# A nanobody against a DUF721 protein

The nanobody covers a mixed surface on its target, a DUF721 domain-containing protein from Archangium. A helical stretch presents alanines among polar and charged residues, and the neighbouring strands carry both hydrophobic and charged side chains.

Target sequence: MMLPTMARRDPQTLEQLLPRVLARLAEQSGKAQSLVPVWNATVGPHISKHTRPYTLEAGELVITVASAEWAHTLSRQEPSLREQLNARLGTGAVSALVFRLE

Starting nanobody (VHH): QVQLVESGGGSVQAGGSLRLSCAASGKTSGILVMGWFRQAPGKEREGVAALFTANSPAYYADSVKGRFTVSLDNAKNTVYLQMNSLKPEDTALYYCAAAELLRSDILSPSSYGYWGQGTQVTVSA

Predicted complex (target, then binder):
């Protein structure tokens, strides 16, 4: 049985797939360093100076933050941040954002 | 590495008030949230009140809203639970808890890694 011919690779399609691959690799290792570019793009340069992805295990993405005030501020935005991340990483890649001090 | 010591428990008649204190010591700089839990005889441990160490809004179980107030003194690393209008149903062993991870279920015991040994509150009819 022959499989259908695959379409040629599209640069926009590869750009959409790369974050999903990086999310899977992060889940396999439990470390979230590969997600730093997606995180920075989501929160912008000001927030990214004070935050960093730390681990991703069982859908729980731990973000280290420079202060308790950053933890509180970002926790109020958790649903929106999670939605924006999953738009790039794939549906259900992150089930919860959790914050800790660095 | 964090030690939590509760105090202020005791016996009181229904309608009375008590104030619980919980002093935290050790490596407390990583603590993001502190809370109060209670366990009545024959029941599961349940969340009562919690707050973020960054002076954020307090969270309360529905059964205590309007009667209990949680507060934090950052200079003393001490969290308080002011309990007013006490009912016999409030009789329980009250625990202080602390967490380094800020999770969305702030009133779930599973969100906390540090626990005190508890202080007894008894409310007689």
């Amino acid at each position: 049985m022959m499989l259908p011919t695959m379409a040629r690779r599209d640069p926009q399609t590869l750009e959409q797939l790369l974050p999903r691959v990086l999310a899977r690799l992060a889940e396999q290792s439990g470390k979230a360093q590969s997600l730093v570019p997606v995180w920075n793009a989501t929160v912008g340069p000001h927030i990214s100076k004070h935050t960093r992805p730390y681990t991703l295990e069982a859908g729980e993405l731990v973000i280290t933050v420079a202060s308790a005030e950053w933890a509180h501020t970002l926790s109020r935005q958790e649903p929106s941040l999670r939605e924006q991340l999953n738009a790039r990483l794939g549906t259900g890649a992150v089930s919860a954002l959790v914050f800790r001090l660095e | 590495q964090v030690q939590l010591v509760e105090s202020g428990g005791g016996s009181v008649q229904a309608g009375g008030s008590l104030r619980l204190s919980c002093a935290a010591s050790g490596k407390t700089s990583g603590i993001l949230v502190m809370g109060w839990f209670r366990q009545a005889p024959g029941k599961e441990r349940e969340g009562v009140a919690a707050l973020f160490t960054a002076n954020s809004p307090a969270y309360y179980a529905d059964s205590v809203k309007g009667r209990f107030t949680v507060s934090l003194d950052n200079a003393k690393n001490t969290v308080y639970l002011q309990m007013n209008s006490l009912k016999p149903e409030d009789t329980a062993l009250y625990y202080c808890a602390a967490a380094e991870l800020l999770r969305s279920d702030i009133l779930s015991p599973s969100s906390y890694g540090y626990w005190g040994q508890g202080t007894q509150v008894t409310v007689s009819a």

All structures and binding effects here are inferred by computation, not measured. Numbering is sequential along each chain and follows no antibody scheme. Each trial edits the parent sequence, meaning the best binder so far.

## CDR1 and CDR2 along the helix

Problem 1. How does L32R in CDR1 fare?

Solution. It ranks far lower than the parent sequence. Binder L32 sits between helix and strand, against target A68, A71, R100 and L101. With arginine, no reliable binding mode emerges, plausibly because a long, charged chain fits poorly in this snug site beside target R100.

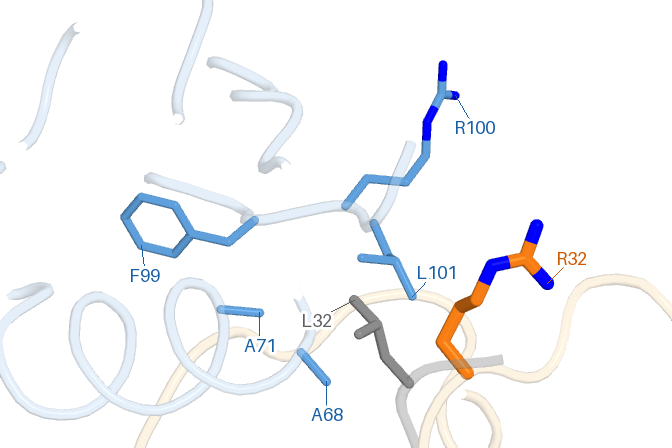
L32R, with the old side chain in gray, the new one in orange, and target A68, A71, F99, R100 and L101 in blue. Dashes in these pictures mark polar contacts in a single prediction; a bond that most other predictions lack is treated as absent in the text.

Problem 2. What does S56T do in CDR2?

Solution. It is predicted to be neutral, and serine stays. Both residues rest against target H72, so the added methyl group appears to contribute little.

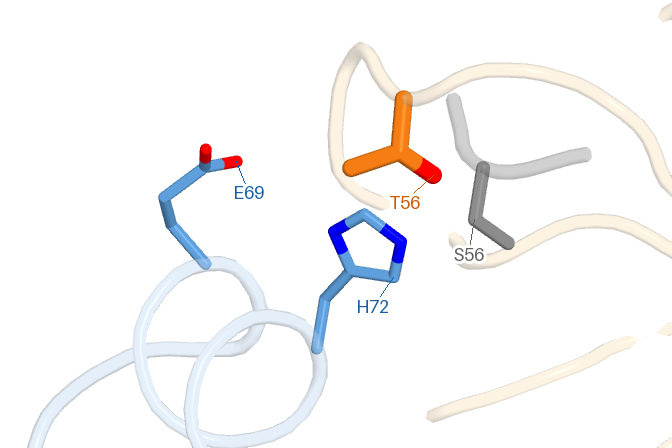
S56T beside target E69 and H72.

Problem 3. What happens with L32I?

Solution. The variant ranks far lower and cannot be placed on the target with confidence. Isoleucine is as large and hydrophobic as leucine but branches nearer the backbone, suggesting that the site around target A68 and A71 selects for shape.

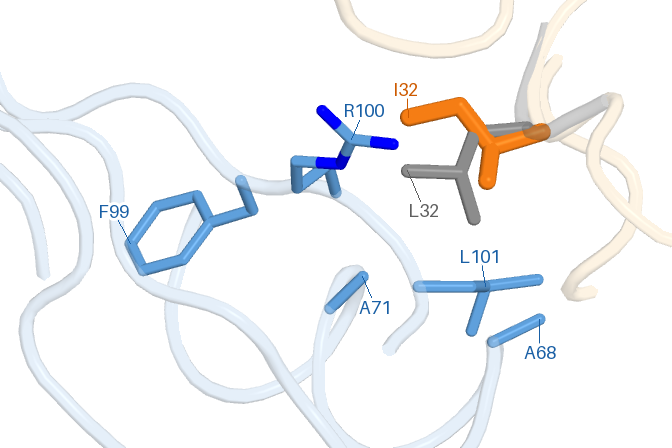
L32I overlaid on the parent's pose, with target A68, A71, F99, R100 and L101.

## CDR3 and the strands

Problem 4. How does R103N compare with the parent sequence?

Solution. It is predicted to be strongly deleterious. Binder R103 forms a salt bridge with target E60 and lies against target V98. Short, neutral asparagine cannot supply that ion pair, which may explain why no dependable complex is modelled.

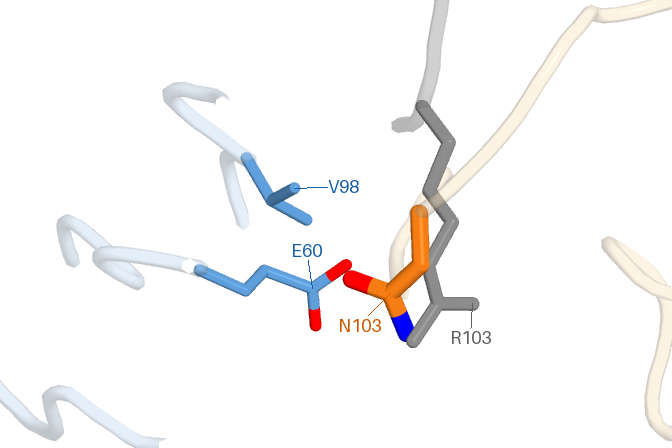
R103N overlaid on the parent's pose, near target E60 and V98.

Problem 5. What follows from L101M in the binder's CDR3?

Solution. It ranks higher and becomes the parent sequence. Leucine touched target V98 and R100, whereas methionine touches V62 and R100. Elsewhere, binder F52 gains target A71, while binder L102 loses its contact with target S75 and its backbone hydrogen bond with target F99. The flexible, unbranched methionine may fit the strands well enough to offset these losses.

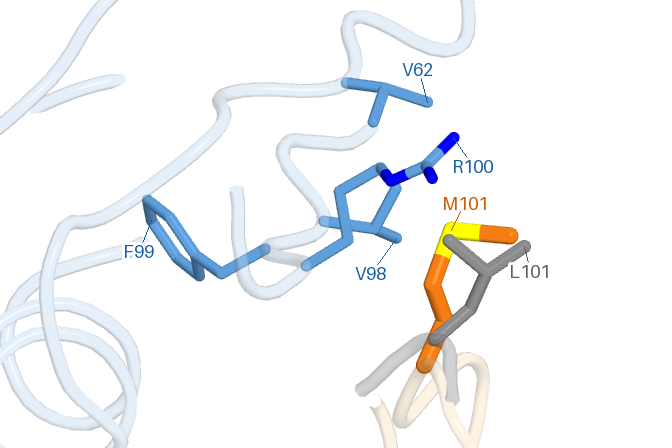
L101M among target V62, V98, F99 and R100.

Problem 6. Further along CDR3, what is the effect of S104Y?

Solution. It ranks lower and is set aside. Neither serine nor tyrosine holds a consistent contact with the target here, so the contacts do not explain the drop.

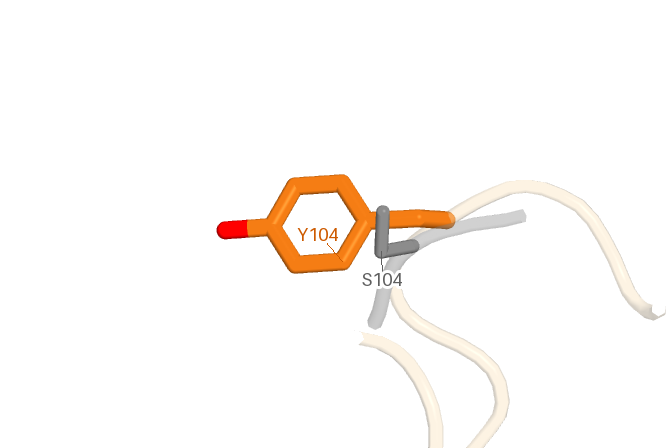
S104Y, with no target residue near enough to draw.

## CDR2 and the helix

Problem 7. Where does N55E rank?

Solution. It ranks far lower. Binder N55 only grazes target E69, and glutamate brings a negative charge close to that acidic residue. Repulsion is a likely contributor.

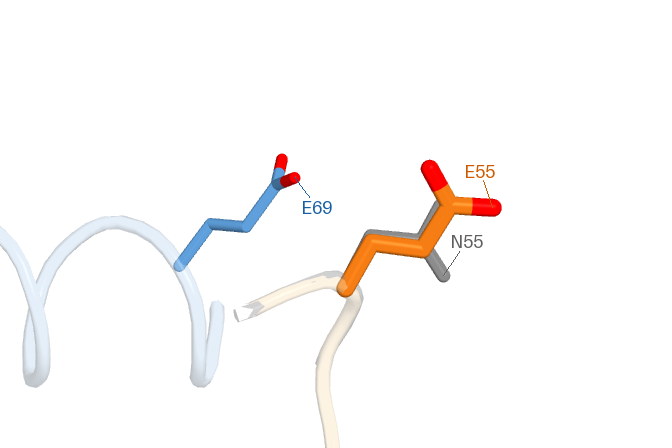
N55E next to target E69.

Problem 8. How does the design respond to P57A?

Solution. The edit is predicted to be strongly deleterious. Binder P57 leans on target H72 in the parent sequence, and with alanine the binding mode becomes uncertain. Proline's ring may both provide a contact surface and hold the loop in shape.

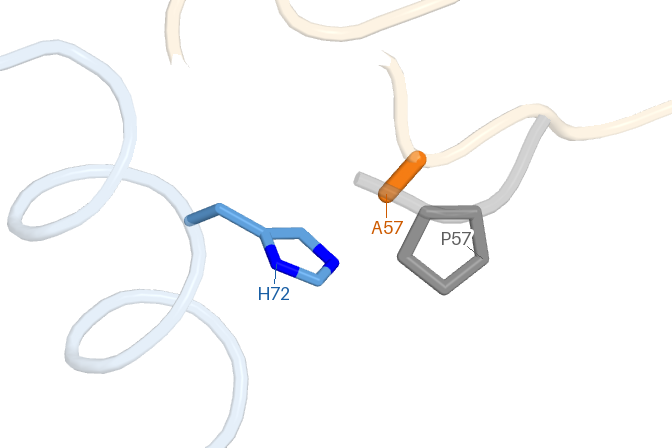
P57A overlaid on the parent's pose, beside target H72.

Problem 9. What does N55Y do?

Solution. It ranks far lower. Asparagine's glancing contact with target E69 gives way to a complex with no trustworthy arrangement. Tyrosine is uncharged, so repulsion cannot be the whole story at this position; the loop may depend on asparagine's size or backbone preferences.

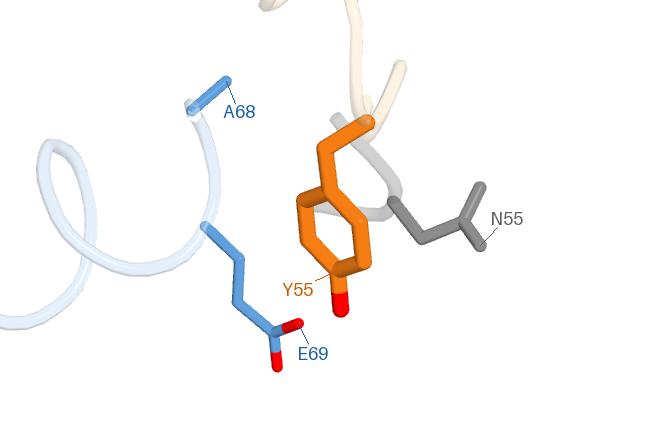
N55Y near target A68 and E69.

Problem 10. How does the neighbouring edit A54R fare?

Solution. It is predicted to be strongly deleterious. Binder A54 lies against target A68 and E69. Although arginine could in principle pair with that glutamate, the variant finds no convincing placement, perhaps for lack of room.

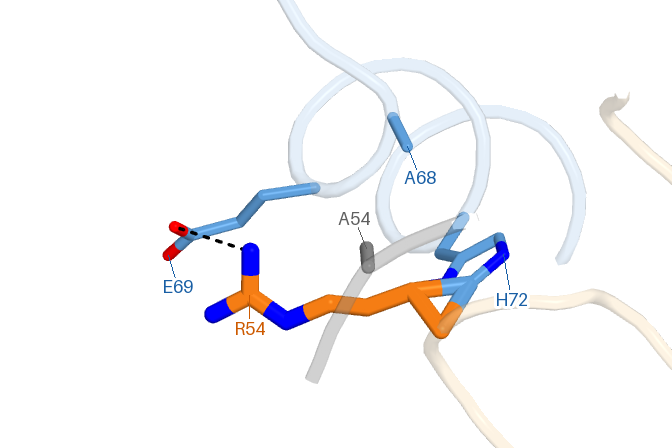
A54R with target A68, E69 and H72.

Problem 11. What about A54L?

Solution. This variant ranks far lower, again without a reliable binding mode. Charged and hydrophobic replacements give the same result, suggesting that the space against target A68 and E69 suits a small side chain.

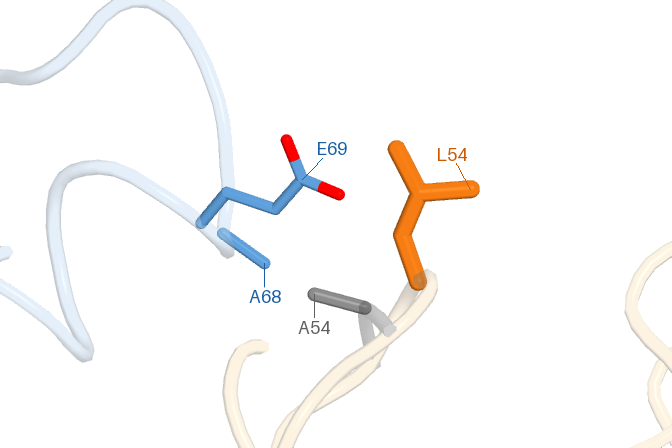
A54L overlaid on the parent's pose, by target A68 and E69.

## Across the strands and helix

Problem 12. In CDR3, what is the effect of M101Y?

Solution. It is predicted to be strongly deleterious. Methionine lies on target V62 and R100, while tyrosine leaves the complex poorly defined. A broad, rigid ring probably cannot settle where the aliphatic leucine and methionine do.

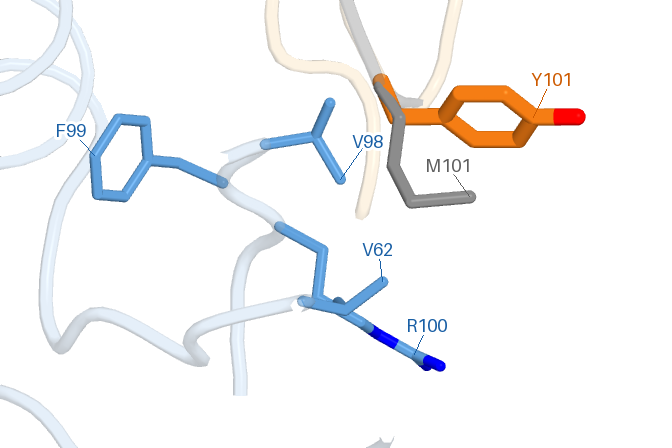
M101Y overlaid on the parent's pose, with target V62, V98, F99 and R100.

Problem 13. In CDR1, where does L32F rank?

Solution. It ranks far lower. Phenylalanine keeps leucine's current contacts with target A68, A71 and L101 and adds R100, but the nanobody shifts. Binder F52, P57 and L102 gain target A68, E69 and A71, respectively. Meanwhile, binder A54 loses target A68 and E69, and binder S56 loses target H72. The larger ring seems to fit only by displacing CDR2, so new contacts need not mean a better design.

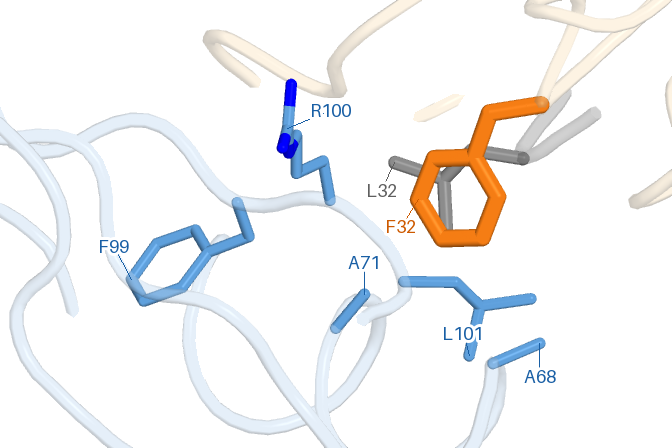
L32F among target A68, A71, F99, R100 and L101.

Problem 14. In CDR2, what comes of N55D?

Solution. The edit is predicted to be strongly deleterious, and the nanobody's placement becomes unreliable. Aspartate nearly matches asparagine in size, which points to its charge near target E69 or to the loss of the amide. None of the replacements tried preserves a compact, neutral side chain.

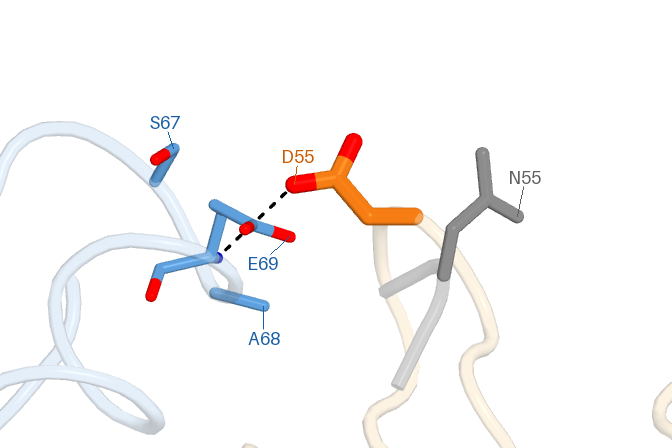
N55D near target S67, A68 and E69.

## CDR3 and its surroundings

Problem 15. How does I106L compare with the parent sequence?

Solution. It ranks far higher and is carried forward with L101M. Neither side chain touches the target steadily, but contacts change elsewhere. Binder L32 regains target R100, and binder L102 regains target A71 and S75. Binder F52 leaves target A71, binder A54 leaves target A68, and binder Y59 loses a hydrogen bond to target H72. The benefit is presumably indirect, perhaps through how CDR3 sits.

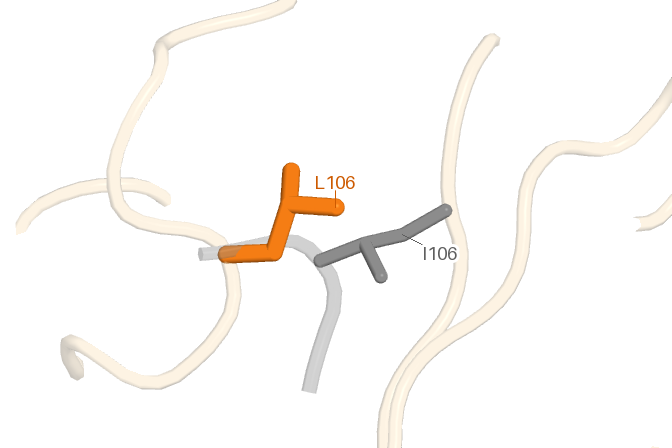
I106L, with no target residue within drawing range.

Problem 16. What does R103I do?

Solution. It is predicted to be strongly deleterious. Arginine still pairs with target E60 and touches target V98, whereas isoleucine yields no credible complex. Neither a polar nor a hydrophobic substitute serves, suggesting that arginine's charge and reach matter.

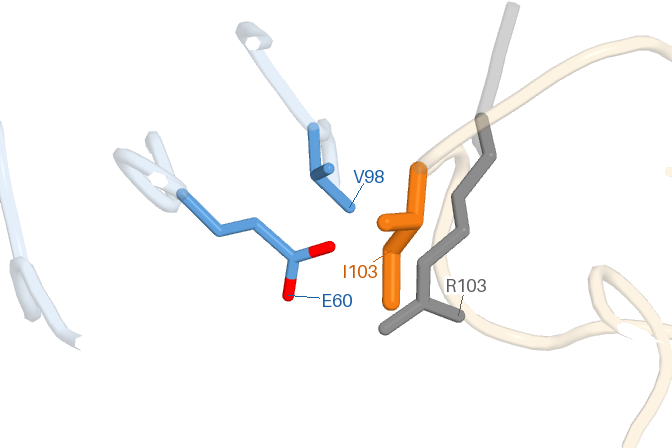
R103I overlaid on the parent's pose, near target E60 and V98.

Problem 17. How does S104Y fare in the current parent sequence?

Solution. It ranks higher and is kept. Serine had no lasting contact, but tyrosine lies against target R76, E78 and P79 and makes a backbone hydrogen bond with R76. Target R76 also gains contacts with binder F52 and L106 and a backbone hydrogen bond with binder R103. Aromatic rings generally pack well against arginine and proline. The same edit ranks lower in trial 6, and the two parents differ only by I106L, so leucine plausibly positions the loop for tyrosine to reach this patch.

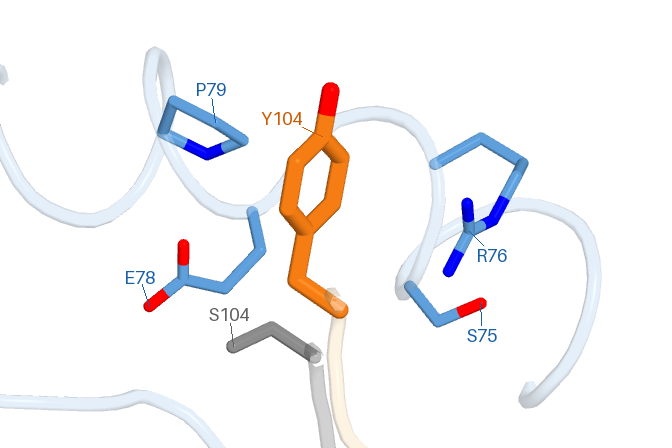
S104Y with target S75, R76, E78 and P79.

## The whole interface

The best design carries L101M/S104Y/I106L and ranks far higher than the start, with a confidently predicted interface.

Final sequence: QVQLVESGGGSVQAGGSLRLSCAASGKTSGILVMGWFRQAPGKEREGVAALFTANSPAYYADSVKGRFTVSLDNAKNTVYLQMNSLKPEDTALYYCAAAEMLRYDLLSPSSYGYWGQGTQVTVSA

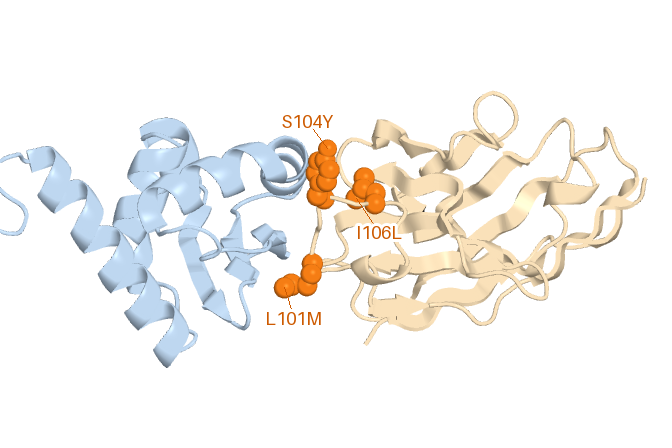
The final complex, with the target in pale blue, the binder in pale orange and the L101M/S104Y/I106L side chains as orange spheres.

On the target's strands, the predictions favor a flexible aliphatic residue, binder M101, against target V62, V98 and R100, and a long cation, binder R103, paired with target E60. Between them, binder L102, which no trial edits, touches the helix and forms a backbone-to-backbone hydrogen bond with target F99. Around target R76, they favor binder Y104, provided that L106 accompanies it.

Where helix meets strand, the preferred binder residue at 32 is leucine. In CDR2, the predictions favor keeping a small A54 and a compact, neutral N55 near target E69, along with P57. Binder F52, also unedited, contacts target H72 and R76, while binder position 56 accepts serine or threonine.

The predictions argue against bulk at binder position 54, acids or a large ring at 55, tyrosine at 101, loss of the arginine at 103, and even a conservative change of shape at 32.